# An antibody interface for UDP-N-acetylmuramate-L-alanine ligase

A surface that mixes acidic loops with exposed hydrophobic side chains poses a chemical problem: a binder must cover the nonpolar patches while compensating nearby charges for the water they lose. This site on a Bacteroidota UDP-N-acetylmuramate-L-alanine ligase presented that problem to an antibody Fv.

Target sequence, possibly a single domain: MDFSKVKSVYFIGIGGIGMSALARYFKANGYAVAGYDRAQTVLIDELQKEGIEICFEDELALISDVYKNPLSTLVVYTPAVSLEHEQLCYFSSHSFTIKKRSEVLGLLTCRKKGICVAGTHGKTTISTMVLIC

Starting Fv: VH: QVQLQESGPGLVQPSQSLSITCTVSGFSSSFQVDHWVRQSPGKGLEWLGVIAQNGLEYYNAAFISRLSISKDNSKSQVFFKMNSLQTNDTAIYFCVRKDVPYKDKQYWGQGTLVTVSA VL: DVLMTQTPLSLPVSLGDQASISCRSSQTSDSSDAPKYFEWYLQKPGQSPKLLIYKVSKRASGVPDRFSGSGSGTDFTLKISRVEAADLGVYYCFQLPSELYTFGGGTKLEIK

Predicted structure:
Amino acid sequence: MDFSKVKSVYFIGIGGIGMSALARYFKANGYAVAGYDRAQTVLIDELQKEGIEICFEDELALISDVYKNPLSTLVVYTPAVSLEHEQLCYFSSHSFTIKKRSEVLGLLTCRKKGICVAGTHGKTTISTMVLIC
Amino acid sequence: QVQLQESGPGLVQPSQSLSITCTVSGFSSSFQVDHWVRQSPGKGLEWLGVIAQNGLEYYNAAFISRLSISKDNSKSQVFFKMNSLQTNDTAIYFCVRKDVPYKDKQYWGQGTLVTVSA
Amino acid sequence: DVLMTQTPLSLPVSLGDQASISCRSSQTSDSSDAPKYFEWYLQKPGQSPKLLIYKVSKRASGVPDRFSGSGSGTDFTLKISRVEAADLGVYYCFQLPSELYTFGGGTKLEIK
């Protein structure tokens, strides 16, 4: 995938501390951001108030069309989600770029060195995302 | 009917590597997720790892340093390799296929006994 | 670290009795699908495990309606309303409680 063409990021397991920090980073940097999590939590409520669309069922119909273009959508998943998860399987079978949280952190530190703190929410979020290439 | 067959060495000496091939035959759905599970006296069933058709994989943390799972979709085969075997790795090793979408379609091999002994 | 605690370890019954088997997960604060991907298996002697229940409460094809699964949060239960000889064996729960798929320790259902 040509990362210069990424316009949208879809998160499977968006409600984890590390995953939500990445979601906030991409949102603050002008990407369309949405995701899935199993349940409403305080953290999920905060993300929704920040304008991030979040669904709570693994149904394909709940993925907005913005996130169904394999040329411009990056999919980020957490190992806390089953590989039998229907949305994850959809992306896996349709040639989307799918990355773990750690792989995305690696890509950001190499491509975005010197911008690692830009547009993030709160000090905790910033410290979670600061890594050295 | 979908069938899974594990093929392994039977007997392995301590410190050696274990390789098992799972061969899948019969009709299968469009997307598959393959698990590896073992069963030993006293520990019951133990999940080891999983690989999806597109190569996504999870590993049990207790085994991740010495375990790898790979596959060849063109041959309908899944490969299990574990290094540095010890006697407490003696177990029956199963491959398990789960079809997607997630429902009750899953298939277990008969299992292959691996004995680790000098 | 996540543990799957399955109780009891051994469950002696008479035929026709109701049986109840429990699993409890020590769930972490991270996002998890454990409540959605909870399963029960039966393993009879000399056989591979067979799926009984998936998605907490859905019976697999061919499983009699005397088997029922329930639960929410971290606590899950399998019930057998009237035990038959064909139900004897070892029961396992299975889920993805955090970052790893995990089996419970097993429950041997046996005749008194």

All structures and binding effects described here were predicted by computation, and none was measured. Residues are numbered sequentially along each chain, without an antibody numbering scheme.

In the starting model, the heavy chain covered target loop residues L83 and E84 and the helix bearing C89, S92 and S93. The light chain met target Y36, R38, E57 and D58, and also reached S82 through E84. Each design was built on, and compared with, the best design so far.

## The target helix and the flanking loops

The first design combined heavy-chain F31R with light-chain S31D and S32A. The phenylalanine had rested on target C89, S92 and S93, while light-chain S31 grazed target A80 and the backbone of light-chain S32 hydrogen-bonded to target R38. Predicted binding was probably reduced, and the starting design was retained. Both new light-chain residues made backbone hydrogen bonds to target R38, but the arginine lay against target Y90 and H94, and heavy-chain N54 lost its bond to target S92. A poorer fit along the helix may have been responsible.

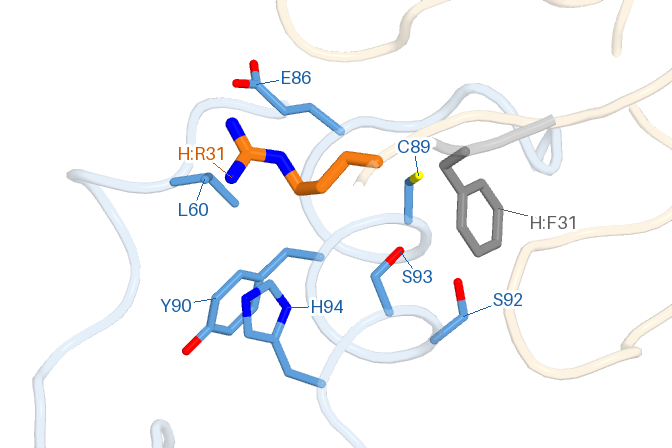
Heavy-chain F31R is shown near target C89, Y90, S92, S93 and H94, with the old side chain gray, the new one orange and target residues blue. Only one of the repeated predictions is pictured each time, with dashes for its possible hydrogen bonds; the text follows the consensus of the predictions, so the two can differ.

Heavy-chain V50L and L56Y came next, with light-chain D33T. Both heavy-chain residues had touched target L83, and the aspartate had hydrogen-bonded to target Y36. By the model, this design was far less likely to bind, and it was dropped. It could not be placed reliably on the target, so crowding of target L83 by two larger side chains remained a conjecture.

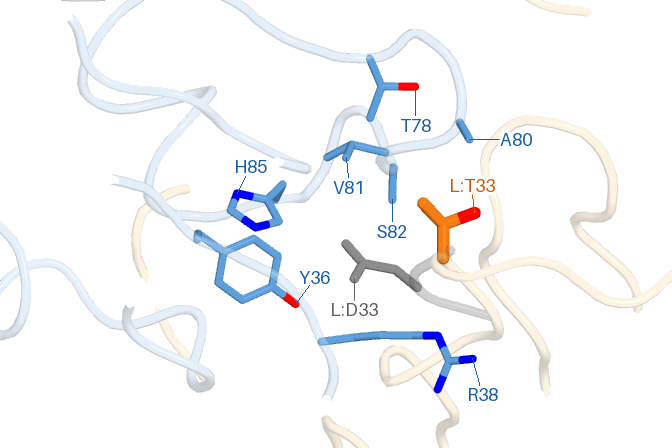
Light-chain D33T is shown with target Y36, R38 and A80.

Another design joined heavy-chain Y102F to light-chain D33E and Y37Q. Heavy-chain Y102 had no stable partner, whereas light-chain D33 and Y37 had hydrogen-bonded to target Y36 and D58, respectively. Predicted affinity decreased, and the substitutions were set aside. No dependable binding geometry emerged, although glutamine may have been too short to replace the tyrosine's bond.

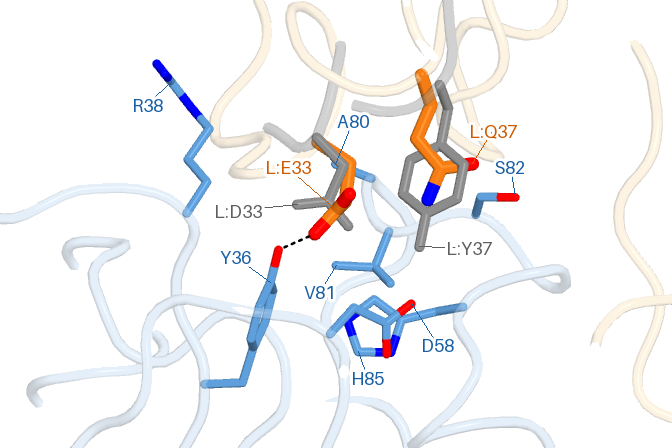
Light-chain D33E and Y37Q are shown with target Y36, R38, D58 and S82.

Heavy-chain F31T and V50W were then tried with light-chain Y37E. The original residues had contacted the target helix, target L83, and target D58 and S82, respectively. The design was predicted to bind much more weakly and was discarded. Its position on the target was uncertain. A carboxylate near target D58 or a bulky indole beside target L83 could each have been costly.

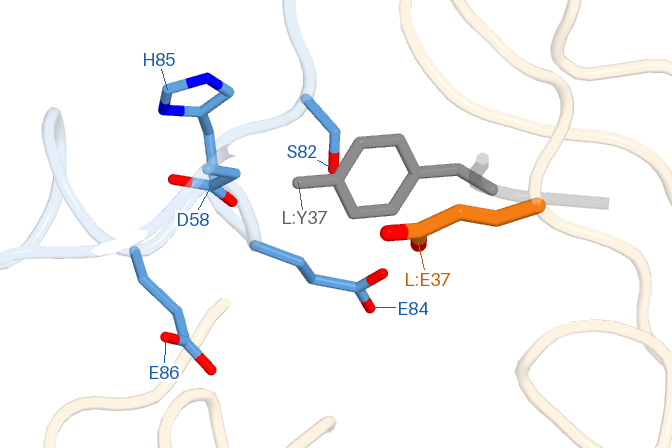
Light-chain Y37E is shown with target D58, S82, E84 and E86.

The next design carried heavy-chain E57T and Y58D with light-chain D33E. Heavy-chain E57 had only brushed target L83, while the tyrosine lay against target P79 and L83 and bonded to the V81 backbone. Light-chain D33 had engaged target Y36. The modelled interface improved, and all three substitutions were carried forward.

The Fv shifted. Light-chain E33 kept the bond to target Y36 and leaned on R38, heavy-chain F31 reached target L60 and Y90, and light-chain S98 bonded to the target A80 backbone. Both new heavy-chain residues only skimmed target L83, and hydrogen bonds to target R38, F56 and S92 disappeared. The benefit may therefore have come from the overall repositioning.

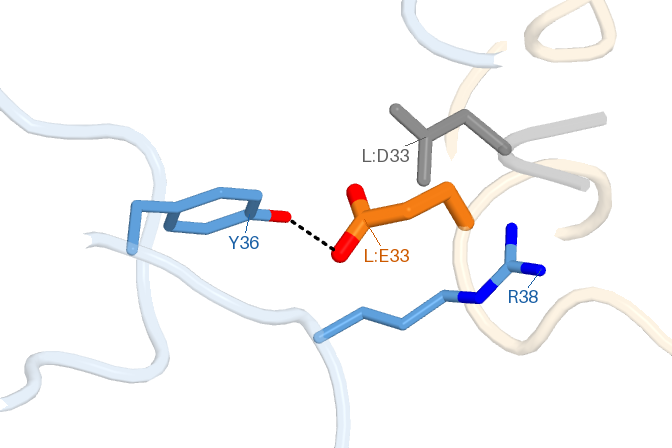
Light-chain D33E is shown with target Y36 and R38, with the old binder laid onto the new pose.

## Heavy-chain CDR3 and CDR2

Heavy-chain V100I was paired with light-chain E99G. In the shifted pose, the valine had no consistent contact and the glutamate scarcely reached target A80. Predicted affinity increased, making this the best design so far. The isoleucine settled against target E84, E86 and C89, heavy-chain K103 gained contact with target E86, and the glycine had no steady partner. Better filling of the surface and removal of a negative charge near an acidic site were both plausible contributors.

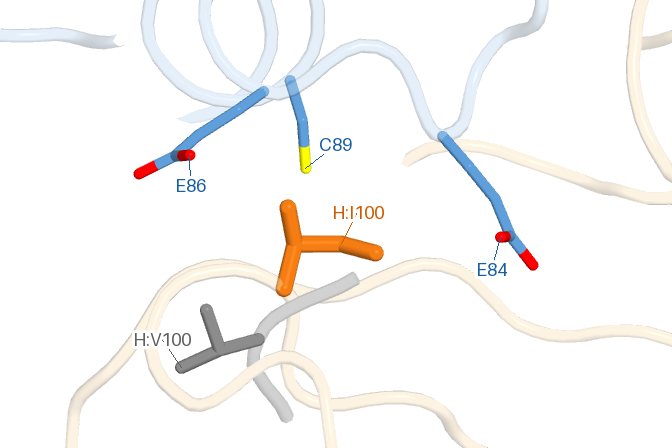
Heavy-chain V100I is shown with target E84, E86 and C89.

Heavy-chain A52Y and I100N replaced an alanine that grazed target L83 and S92 and the isoleucine lying on target E84, E86 and C89. Predicted binding was greatly reduced, so neither was kept. The model found no reliable placement. Excess bulk from tyrosine or lost nonpolar surface with asparagine could have explained the result.

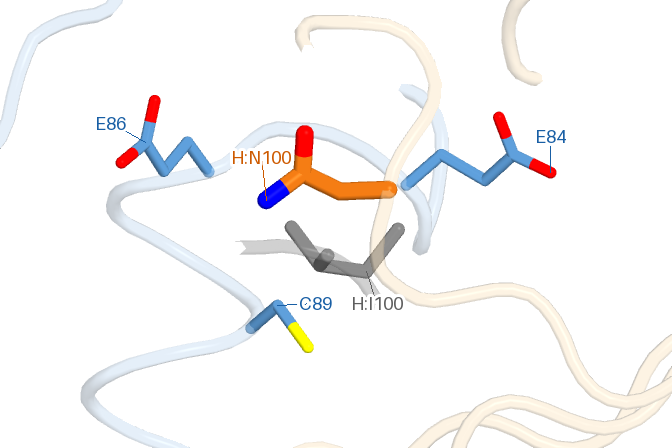
Heavy-chain I100N is shown with target E84, E86 and C89, with the variant laid onto the earlier design's pose.

Heavy-chain I100T altered the same isoleucine, while light-chain S32P replaced a serine in marginal contact with target R38. The modelled interface deteriorated sharply, and the design was rejected. Threonine retained only target C89. Proline touched target R38 and A39, but light-chain E33 lost its contact with that arginine. Both polar replacements at heavy-chain position 100 thus pointed to a need for hydrophobic bulk, although neither was tested alone.

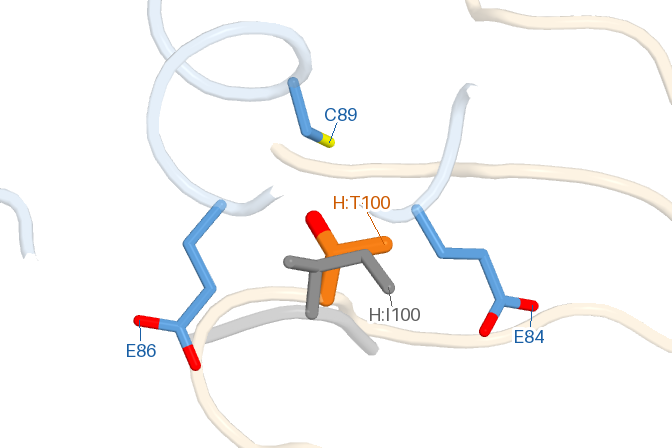
Heavy-chain I100T is shown with target E84, E86 and C89.

Heavy-chain T57S and K103R followed. The threonine had brushed target L83, and the lysine had formed a salt bridge with target E86. This design was predicted to bind more tightly, and both substitutions were adopted. Serine remained peripheral, while arginine made a salt bridge with target E84 and a hydrogen bond to its backbone. The guanidinium group's ability to engage several acceptors probably helped, even though heavy-chain H35 lost its packing against target E84.

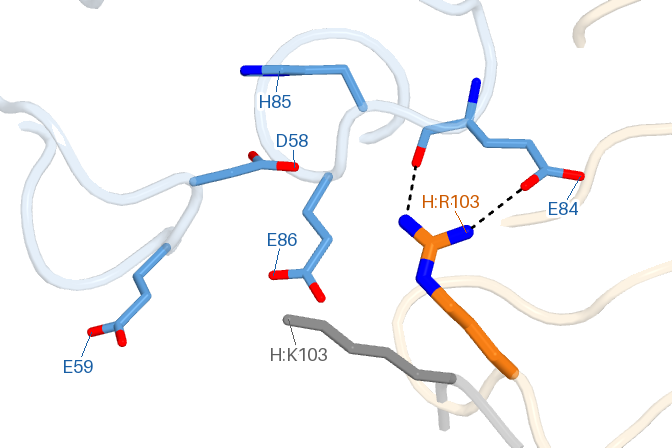
Heavy-chain K103R is shown with target E84, H85 and E86.

Heavy-chain N54S and L56P changed an asparagine resting on target S92 and a leucine covering target Y77 and L83. A large decrease in predicted affinity left the best design so far in place. Serine kept the contact with target S92 and added a hydrogen bond, but proline hardly reached target L83. Lost hydrophobic cover or a distorted loop likely outweighed new contacts elsewhere with target E84 and A80.

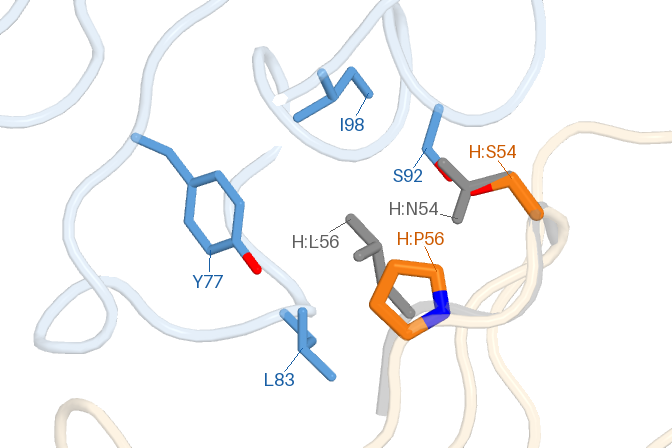
Heavy-chain N54S and L56P are shown with target Y77, L83, S92 and I98.

## The helix face and the light-chain loops

Heavy-chain F31I and A52L were combined with light-chain L96S and S98D. The phenylalanine had spanned target L60, C89, Y90, S93 and H94, and the alanine had grazed target L83 and S92. Light-chain L96 had touched target S82, while light-chain S98 lacked a steady partner. The model rated this design more likely to bind, and all four substitutions were kept.

Heavy-chain I31 held target C89, Y90 and H94, and heavy-chain L52 fitted against target L83, L88 and S92. The backbones of heavy-chain Q53 and N54 gained bonds to target S92. Light-chain S96 hydrogen-bonded to target S82 and E84, and light-chain D98 formed a salt bridge with target R38. Together, these gains apparently outweighed losses that included the salt bridge between light-chain K36 and target E57.

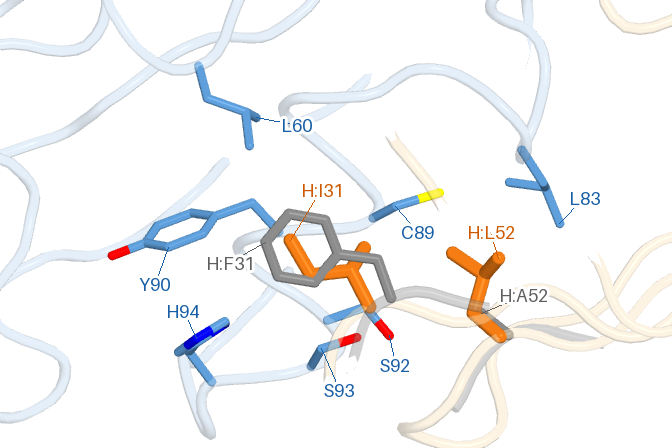
Heavy-chain F31I and A52L are shown with target L83, C89, Y90, S92 and H94.

Heavy-chain P101L was tried with light-chain K36R. The proline had touched target L60 and E86, while the lysine had paired with target E59 and E86 and bonded to the target D58 backbone. Predicted binding was essentially unchanged, and neither was adopted. Leucine kept target L60, and arginine lay against target D58. Salt bridges from light-chain position 36 and heavy-chain R103 vanished, while light-chain G99 gained a backbone bond to target A80. These contacts did not readily explain the neutral outcome.

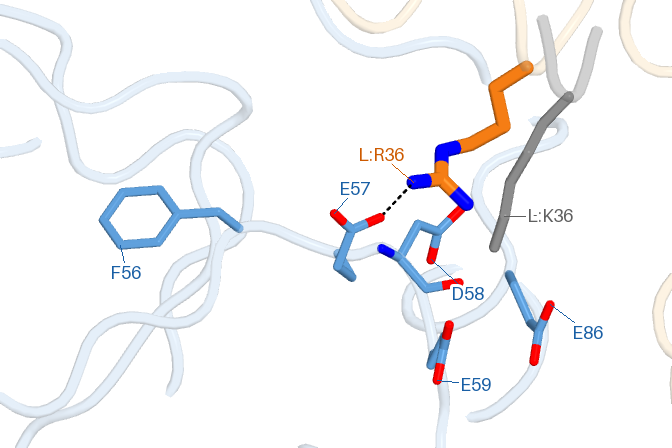
Light-chain K36R is shown with target E57, D58, E59 and E86.

Heavy-chain I31E and light-chain F94V replaced the isoleucine on target C89, Y90 and H94 and a phenylalanine with no stable target contact. The design was predicted to bind more weakly and was set aside. Glutamate lost target C89, valine remained out of contact, and salt bridges to target E59 and E86 were lost despite gains around E84. Charge may have suited the helix face poorly, or the smaller valine may have altered support for the loops.

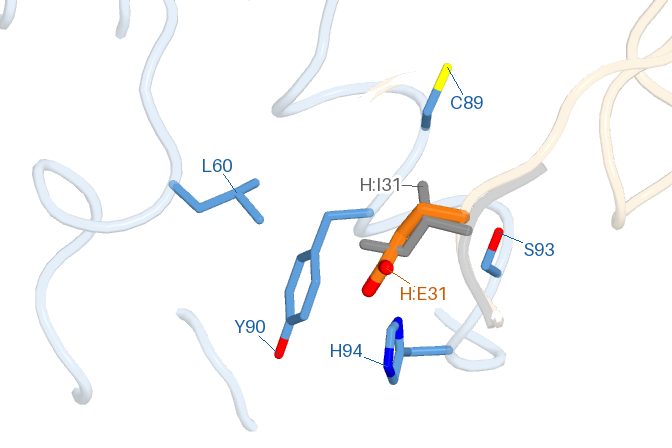
Heavy-chain I31E is shown with target C89, Y90 and H94.

Heavy-chain S57T was combined with light-chain S31K and F94M. The heavy-chain serine had skimmed target L83, the light-chain serine had rested on target R38, and the phenylalanine had no steady partner. Predicted binding was reduced, and the substitutions were dropped. Threonine stayed marginal, and neither lysine nor methionine engaged the target. Light-chain Y101 gained a bond to target E84, but light-chain K36 lost its salt bridges and heavy-chain L56 left target L83. Repulsion between the new lysine and target R38 was one possible cause, and an indirect effect of the methionine was another.

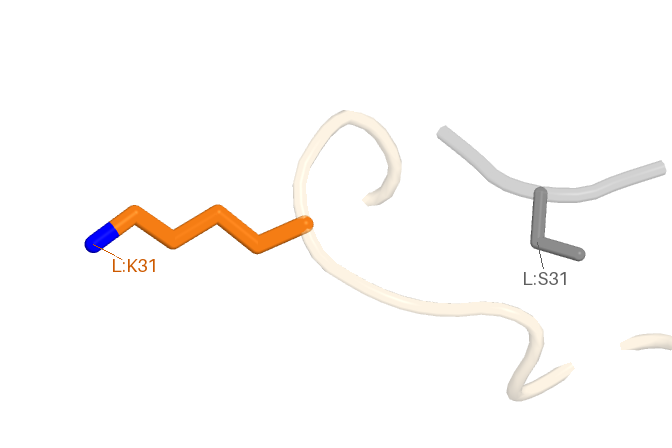
Light-chain S31K is shown with the old binder laid onto the new pose and no target residue near enough to draw.

## The whole interface

The best design overall carried heavy-chain F31I, A52L, E57S, Y58D, V100I and K103R, with light-chain D33E, L96S, S98D and E99G. It was predicted to bind far more tightly than the starting Fv, through a confidently modelled interface.

Final Fv: VH: QVQLQESGPGLVQPSQSLSITCTVSGFSSSIQVDHWVRQSPGKGLEWLGVILQNGLSDYNAAFISRLSISKDNSKSQVFFKMNSLQTNDTAIYFCVRKDIPYRDKQYWGQGTLVTVSA VL: DVLMTQTPLSLPVSLGDQASISCRSSQTSDSSEAPKYFEWYLQKPGQSPKLLIYKVSKRASGVPDRFSGSGSGTDFTLKISRVEAADLGVYYCFQSPDGLYTFGGGTKLEIK

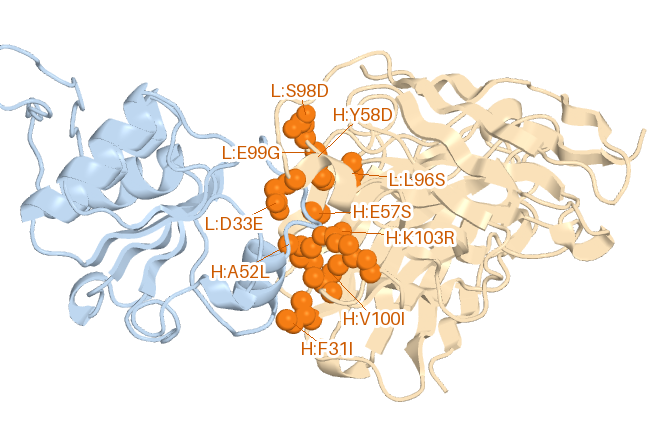
The final complex is shown with the target pale blue, the binder pale orange and side chains that differ from the start as orange spheres.

Because substitutions always came in groups, the preferences of single positions remained inferences. The predictions favored aliphatic side chains on the nonpolar surface: heavy-chain I31 and I100 around target C89, and heavy-chain V50, L52 and L56 around target L83. For target E84 and E86, they favored positive partners such as heavy-chain K98 and R103, supported at E84 by hydrogen bonds from heavy-chain H35 and light-chain S96. Light-chain Y37 supplied a hydrogen bond to target D58, and light-chain D98 an acidic partner for target R38.

The predictions argued against charge at heavy-chain position 31, polar residues at 100, proline at 56, enlargement at 50 and tyrosine at 52. On the light chain, they favored keeping Y37 and F94 and avoiding lysine at position 31, beside target R38.